# Minibinder design against a Pasteurellaceae HMA domain-containing protein

The target is an HMA domain-containing protein from Pasteurellaceae.

Target sequence: MKKLIQFPVYVTLFCVMLLNPLHATENNEKHVVIQIKEMTCQLCAYLVNKALRDVKGVISTKASIKEHQVQVIAESDVDNETLKAAIYKLNYTPEIVSTEN

Starting binder sequence: SLREYMRRFAREMEGMSWDEFVREGERLLRTIRREARMSEEIEDLLRAAEEHFRMMREMNLREERYVLNARMGLRDLFELVENQ

The two are predicted to dock like this:
């Protein structure tokens, strides 16, 4: 009776399916760094963070006064021009430094 | 009341001169610090607004962008304080 041979095959396939389906989700996030030379104070950084966080699909923001930059994590379908538009409304001048998917 | 003061300030601040706006803005911020119930969010924005107004006064920052940023910060602060 060959019961033991078939059991290892089912366990192997089941483990592979559990690992692959649970981790098959693609990363739908992007990391955008935006230079904002006017962002020189704590209130300026607050306003930038708030304006970006109000954009649909923005997950998090981290403004740096020292670097004059904001790091944005957003859903990958958020246009960089939409992020820039939010900053333009503050009368600031955004420049995209990098985008990493 | 603090709410009436904030609402009156919001209506009038665009008609103020720069000197009046900075002086009265700093006075308003002191009143908020004294009278508002503090949360972490209110404390953070209040501190940022106080620093901005202080810098405007000390460095004589008269460009429109500094005034516009101050107004936006105040409107956000008033909303936080009113929604406690």
């Amino acid at each position: 009776m060959k019961k033991l041979i078939q059991f290892p095959v089912y366990v192997t396939l089941f483990c592979v399916m559990l690992l692959n389906p649970l981790h098959a989700t693609e990363n739908n996030e992007k990391h955008v760094v935006i230079q904002i030379k006017e962002m020189t104070c704590q209130l300026c950084a607050y306003l930038v963070n708030k304006a970006l966080r109000d954009v649909k699909g923005v997950i998090s923001t981290k403004a740096s006064i020292k670097e004059h930059q904001v790091q944005v994590i957003a859903e990958s379908d958020v246009d960089n021009e939409t992020l820039k538009a939010a900053i333009y409304k503050l009368n600031y001048t955004p420049e995209i430094v990098s985008t990493e998917n | 009341s603090l709410r009436e003061y904030m609402r009156r300030f919001a209506r009038e601040m665009e008609g103020m001169s720069w000197d009046e706006f900075v002086r009265e803005g700093e006075r308003l911020l002191r009143t908020i610090r004294r009278e508002a119930r503090m949360s972490e969010e209110i404390e953070d924005l209040l501190r940022a607004a106080e620093e901005h107004f202080r810098m405007m006064r000390e460095m004589n920052l008269r460009e429109e962008r500094y005034v516009l940023n101050a107004r936006m910060g105040l409107r956000d602060l008033f909303e936080l304080v009113e929604n406690q």

All structures and binding outcomes here are computed predictions, and none comes from an experiment.

## Round 1: H52Y

With H52Y in helix 3 of the binder, the modelled interface improves greatly over the starting design. The histidine rests against target L43 alone, whereas the tyrosine keeps that contact and also reaches target C41, in the adjoining loop. Elsewhere, binder M72 gains contact with target L47. The larger aromatic ring probably covers the nonpolar patch formed by the cysteine and leucine more fully. This design becomes the reference, the running best on which new mutations are made and against which they are compared.

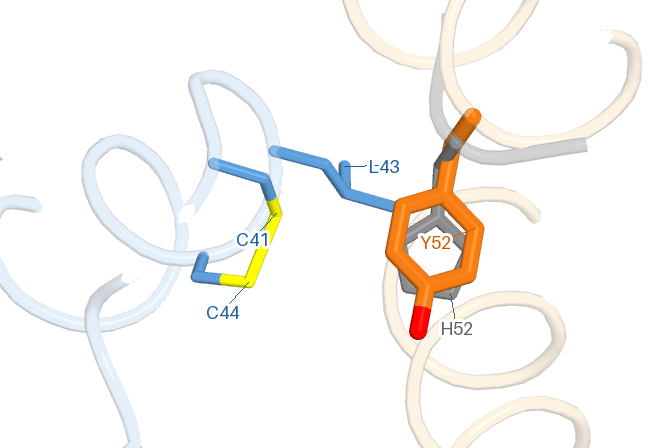
Binder H52Y beside target C41, L43 and C44, with the old side chain in gray, the new one in orange and the target's residues in blue. Only one of the repeated predictions is pictured each time, with dashes for its possible hydrogen bonds; some don't hold up in repeat predictions, and the text doesn't count them.

## Round 2: Y52Q

Y52Q ranks far worse than the reference. Glutamine still lies against target L43 but gives up the contact that tyrosine makes with target C41. A flexible chain ending in a polar amide is probably a poor substitute for a broad, flat ring on this nonpolar surface. The reference keeps Y52.

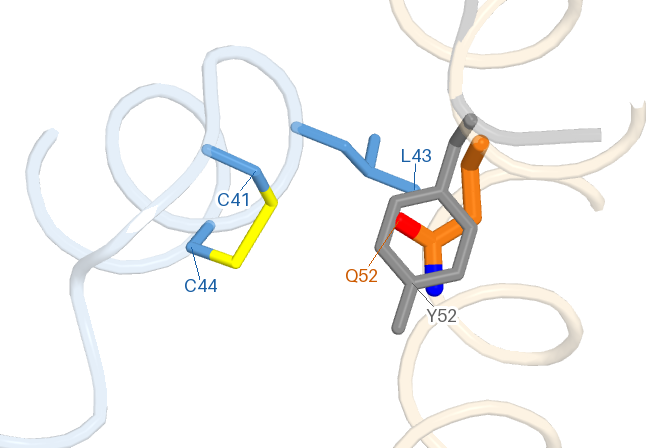
Binder Y52Q with target C41, L43 and C44.

## Round 3: D19E, E41D and N69H

Together, D19E, E41D and N69H are computed to be favorable. In binder helix 4, N69 touches target Y92 and hydrogen-bonds to it. H69 retains the contact without that bond, and instead bonds to the backbone of target L90 while also leaning on target L47. Histidine offers both a ring face and hydrogen-bonding nitrogens, which may suit this spot where a target helix gives way to a loop.

Shortening binder E41 in helix 3 removes its hydrogen bond to target Y46. Meanwhile binder D76, itself unchanged, gains a hydrogen bond to Y46 and a salt bridge with target K50. Binder position 19, in helix 2, makes no lasting contact in either form. The gain cannot be assigned to any one mutation, and all three pass into the new reference.

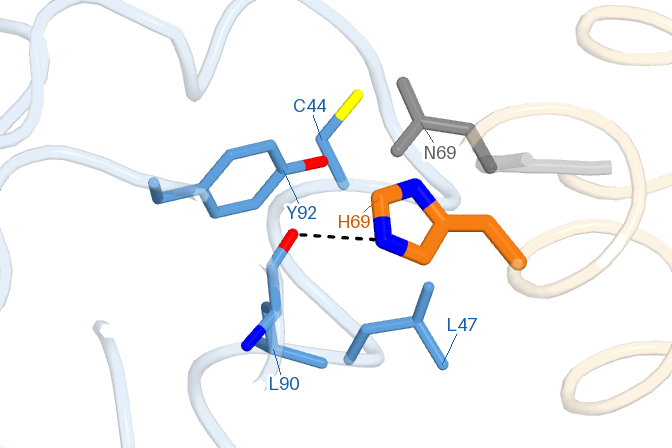
Binder N69H with target C44, L47, L90 and Y92.

## Round 4: E51F, H69P and A70F

The modelled interface deteriorates sharply with E51F, H69P and A70F. The variant has no reliably predicted placement on the target, so only the old contacts offer clues. In the reference, binder E51 hydrogen-bonds to the backbone of target Q42, H69 engages target L47, L90 and Y92, and A70 just grazes target L43.

Proline cannot reproduce the histidine's hydrogen bond and tends to disrupt a helix, while phenylalanine may be too bulky for the space that alanine occupies. Their separate effects, and that of E51F, are unknown. None of the three is kept.

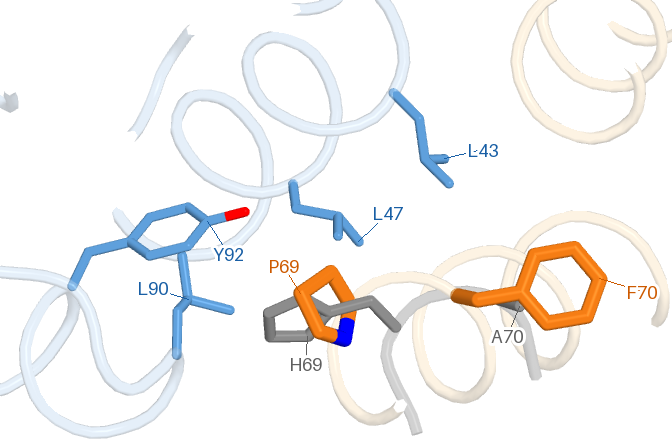
Binder H69P and A70F with target L43, L47, L90 and Y92.

## Round 5: Y52W and R65E

The pair Y52W and R65E ranks far below the reference, and the binder's position on the target becomes uncertain. Tryptophan may be too wide for the place that tyrosine fills against target C41 and L43. R65E reverses the charge of a helix 4 residue that only brushes target N91. Either could be responsible, so the round does not establish a size limit at position 52. Both mutations are dropped.

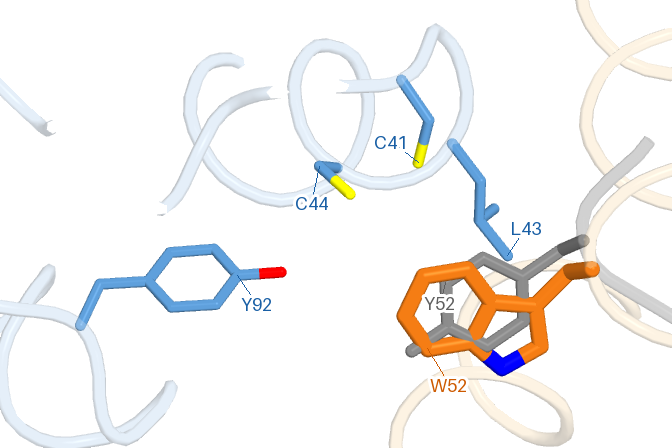
Binder Y52W with target C41, L43, C44 and Y92.

## Round 6: E51I and D76Q

Combining E51I with D76Q is computed to be strongly unfavorable. No dependable bound arrangement emerges for this variant. Isoleucine cannot make the side-chain hydrogen bond from binder E51 to the backbone of target Q42. Glutamine lacks the charge with which binder D76 pairs with target K50, and its extra length may also upset the hydrogen bond to target Y46. Polar contacts are thus at risk in two places, and their contributions cannot be separated. The reference stays as it is.

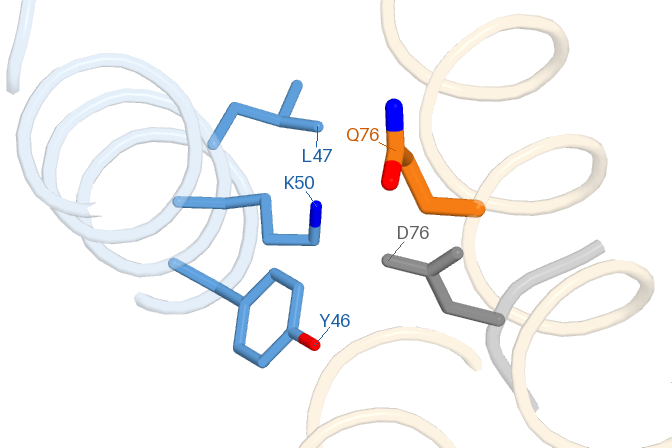
Binder D76Q with target Y46, L47 and K50.

## Round 7: A48V and E51M

With A48V and E51M, the design ranks much worse. Again the prediction settles on no trustworthy complex. Binder A48, in helix 3, sits directly against target Q42 and L43, where a branched valine could push the helices apart. Methionine at position 51 lacks the carboxylate that bonds to the Q42 backbone. Crowding at position 48 is a plausible cause, though it is not tested alone, and neither mutation is retained.

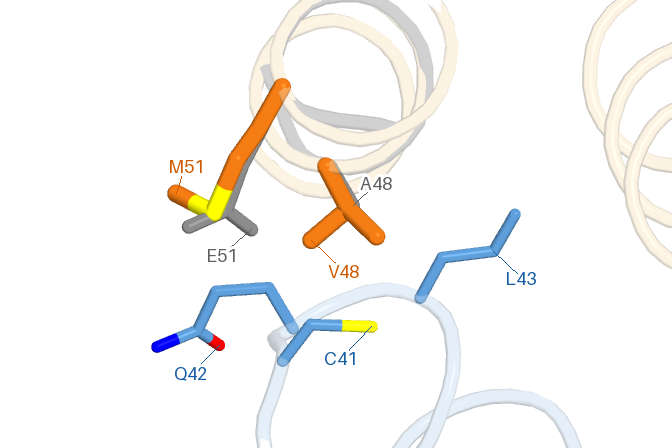
Binder A48V and E51M, laid onto the reference's pose, with target C41, Q42 and L43.

## Round 8: D76E

D76E is computed to be unfavorable. Glutamate preserves the contacts with target Y46 and K50, including the salt bridge to the lysine, but loses the hydrogen bond to Y46. Since the charge is the same, the likely explanation is geometry: the shorter aspartate holds its carboxylate where it can serve both target residues. D76 remains in the reference.

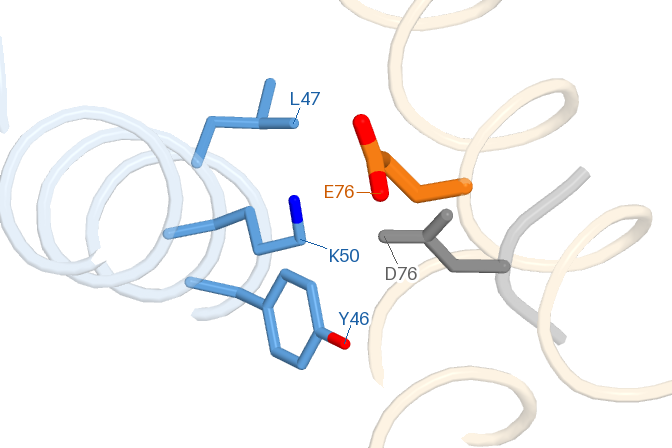
Binder D76E with target Y46, L47 and K50.

## Round 9: A49I and M59R

The modelled interface improves with A49I and M59R, both in binder helix 3. A49 has no persistent contact with the target, while the larger isoleucine just reaches target L43. Neither methionine nor arginine at position 59 makes a lasting target contact.

Isoleucine may add a little nonpolar cover around L43, and arginine is generally better suited to solvent than methionine, but the contacts do little to explain the gain. Both mutations are carried forward as the new reference.

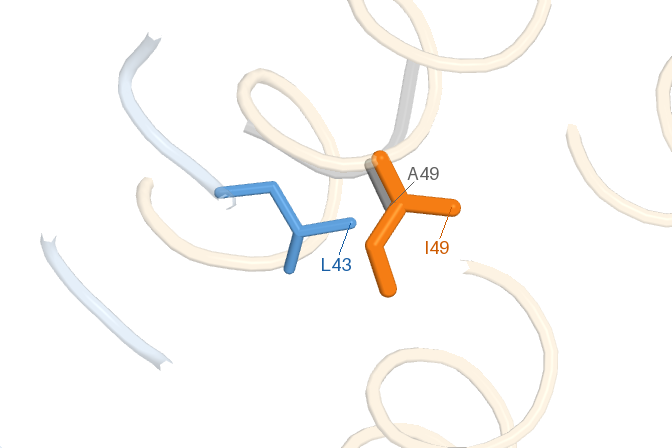
Binder A49I with target L43.

## Round 10: I49M, R65V and D76M

The set I49M, R65V and D76M ranks far worse than the updated reference. Methionine at binder position 49 makes fuller contact with target L43 than isoleucine does, and valine at 65 touches target N91, as arginine now does.

The clearest loss is at binder position 76. In this reference the aspartate hydrogen-bonds to target Y46 and lies against both Y46 and K50, although the salt bridge is no longer seen. Methionine keeps only the K50 contact. Losing the Y46 bond would fit the result for D76E, but the other mutations may contribute. All three are discarded.

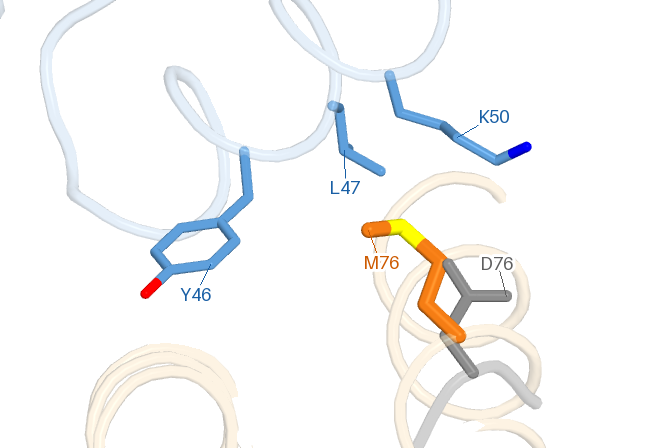
Binder D76M with target Y46, L47 and K50.

## Round 11: Y52I, R65L and M72R

Y52I, R65L and M72R together make the modelled interface deteriorate severely. The contacts alone do not show why. Binder I52 still meets target C41 and L43, R72 still meets target L47 and L90, and L65 adds target Y92 to the existing N91 contact. Hydrogen bonds even appear from binder E51 to the target Q42 backbone and from binder H69 to target Y92.

The chemistry of the contacts may matter more than their presence. Arginine brings a charge next to two leucines, and isoleucine offers less surface than a tyrosine ring. The reference is unchanged.

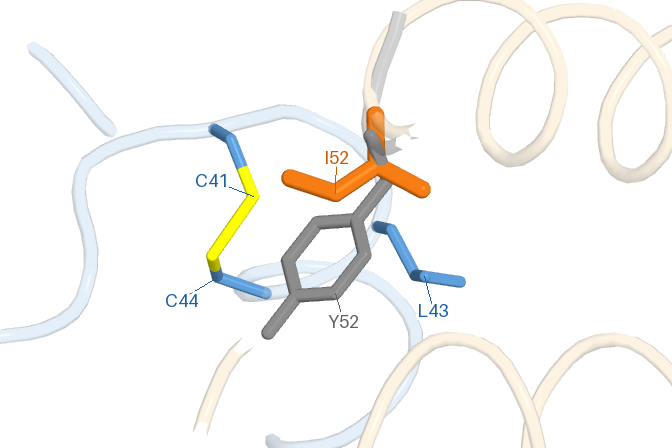
Binder Y52I with target C41, L43 and C44.

## Round 12: I49V, M72Q and D76E

The combination of I49V, M72Q and D76E is computed to be highly unfavorable. Valine at binder position 49 skims target L43 much as isoleucine does. Binder M72 spans target L47 and L90, whereas the more polar glutamine retains only L47. E76 forms a salt bridge with target K50 but once more lacks the hydrogen bond to target Y46.

D76E alone is unfavorable on the previous reference, and poorer cover of the leucines may deepen the loss here. None of these mutations is adopted.

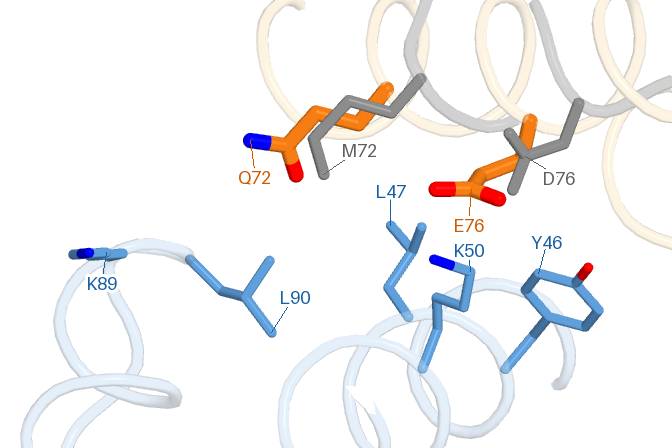
Binder D76E and M72Q with target Y46, L47, K50, K89 and L90.

## Round 13: L45I, H69Y and M72L

A design carrying L45I, H69Y and M72L ranks much worse than the reference. Binder I45, in helix 3, keeps the leucine's contact with target Y46. Y69 reproduces the histidine's contacts with target L47 and Y92, along with the hydrogen bond to the L90 backbone.

The visible loss is at binder position 72, where leucine touches target L47 but no longer L90. Being nonpolar may not be enough here, and methionine's longer, flexible chain may be what bridges the two. Poorer fit at 45 or 69 remains possible, and all three mutations are set aside.

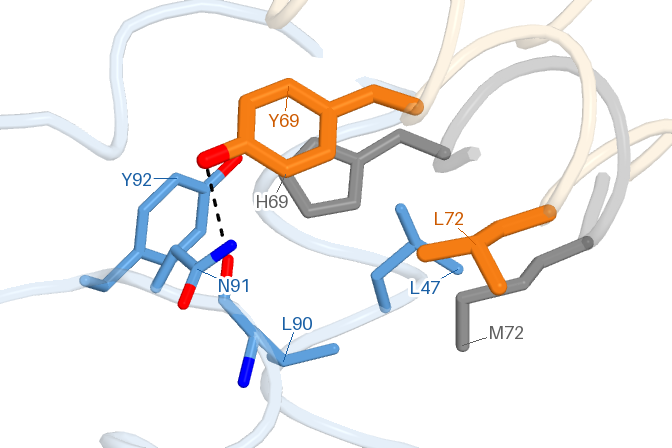
Binder H69Y and M72L with target L47, L90, N91 and Y92.

## Round 14: G73E

On its own, G73E causes the modelled interface to deteriorate drastically. The variant cannot be placed on the target with confidence. Binder G73, in helix 4, has only a glancing contact with target L43, but having no side chain may be what lets that helix approach closely. Glutamate would add both bulk and charge beside a nonpolar surface. The glycine stays.

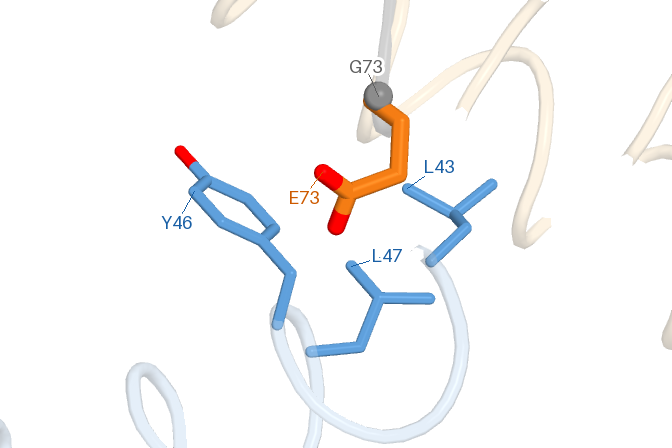
Binder G73E, laid onto the reference's pose, with target L43, Y46 and L47.

## Round 15: L45R

L45R is computed to be very unfavorable. Arginine keeps the leucine's contact with target Y46 and adds a hydrogen bond to it, so no lost contact accounts for the result. Partly burying a charged group may cost more than the new bond returns, or the leucine's shape may simply fit the aromatic ring better. The reference retains L45.

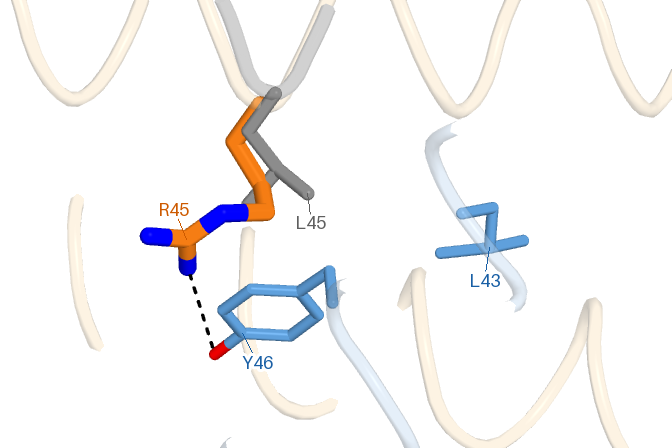
Binder L45R with target L43 and Y46.

## Round 16: Y52H

Y52H, which restores the starting residue, ranks worse than the reference. Histidine holds on to target L43 but loses target C41, reversing the change seen in round 1. Tyrosine's advantage therefore persists in this later design, probably because its larger ring covers both target residues. Y52 is kept.

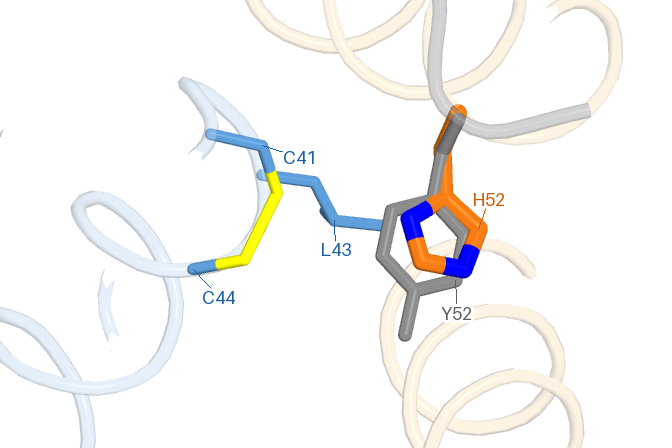
Binder Y52H with target C41, L43 and C44.

## Round 17: E51L

E51L leaves the modelled interface essentially unchanged. In the current reference, binder E51 only brushes target Q42, without the earlier backbone hydrogen bond, and leucine does the same. The position appears to need no charge in this design. That casts suspicion on the accompanying mutations in rounds 4, 6 and 7, although those rounds use an earlier reference and different replacements at 51. With no gain, the reference keeps E51.

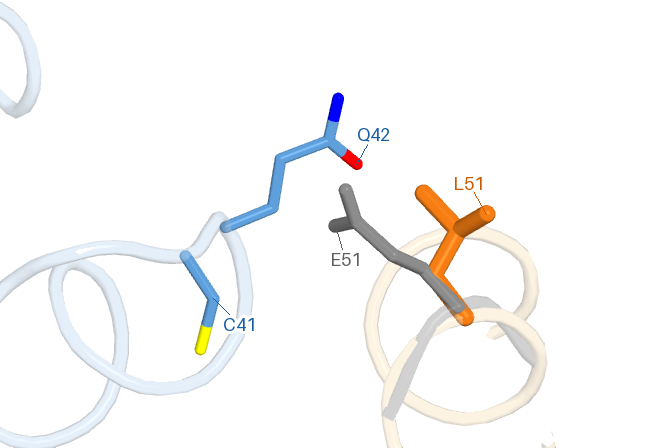
Binder E51L with target C41 and Q42.

## The final design

The best design overall is the reference from round 9, carrying D19E, E41D, A49I, H52Y, M59R and N69H. It ranks far better than the starting design, and its interface is predicted with confidence.

Final binder sequence: SLREYMRRFAREMEGMSWEEFVREGERLLRTIRREARMSEDIEDLLRAIEEYFRMMRERNLREERYVLHARMGLRDLFELVENQ

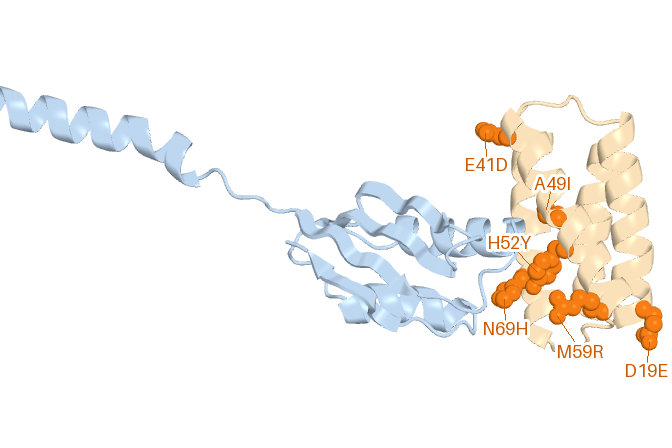
The whole final complex, with the target in pale blue, the binder in pale orange and the side chains that differ from the start as orange spheres.

## What this target wants from a binder

The predictions favor a binder whose helices 3 and 4 cover target C41, L43, L47 and L90 with well-fitted, largely nonpolar side chains, flanked by precisely placed hydrogen bonds. Single mutations give the firmest support to tyrosine at binder position 52, spanning target C41 and L43, and to aspartate at 76, bonding to target Y46 beside K50. They also favor leucine over arginine at 45, against Y46, and glycine over glutamate at 73, near L43.

Evidence from combined mutations is less certain. It points to a small alanine at binder position 48 against target Q42 and L43, methionine at 72 across L47 and L90, and histidine at 69, which touches L47 and Y92 and bonds to the L90 backbone. Binder R65 contacts target N91, but its value is never isolated, while position 51 accepts either glutamate or leucine.

The predictions argue against smaller polar residues at 52, a longer acid at 76, and charged side chains at 45 or 73. More tentatively, they discourage added bulk at 48 and 70, proline within helix 4, and replacing the methionine at 72. An extra hydrogen bond or a retained salt bridge does not by itself improve predicted binding to this target.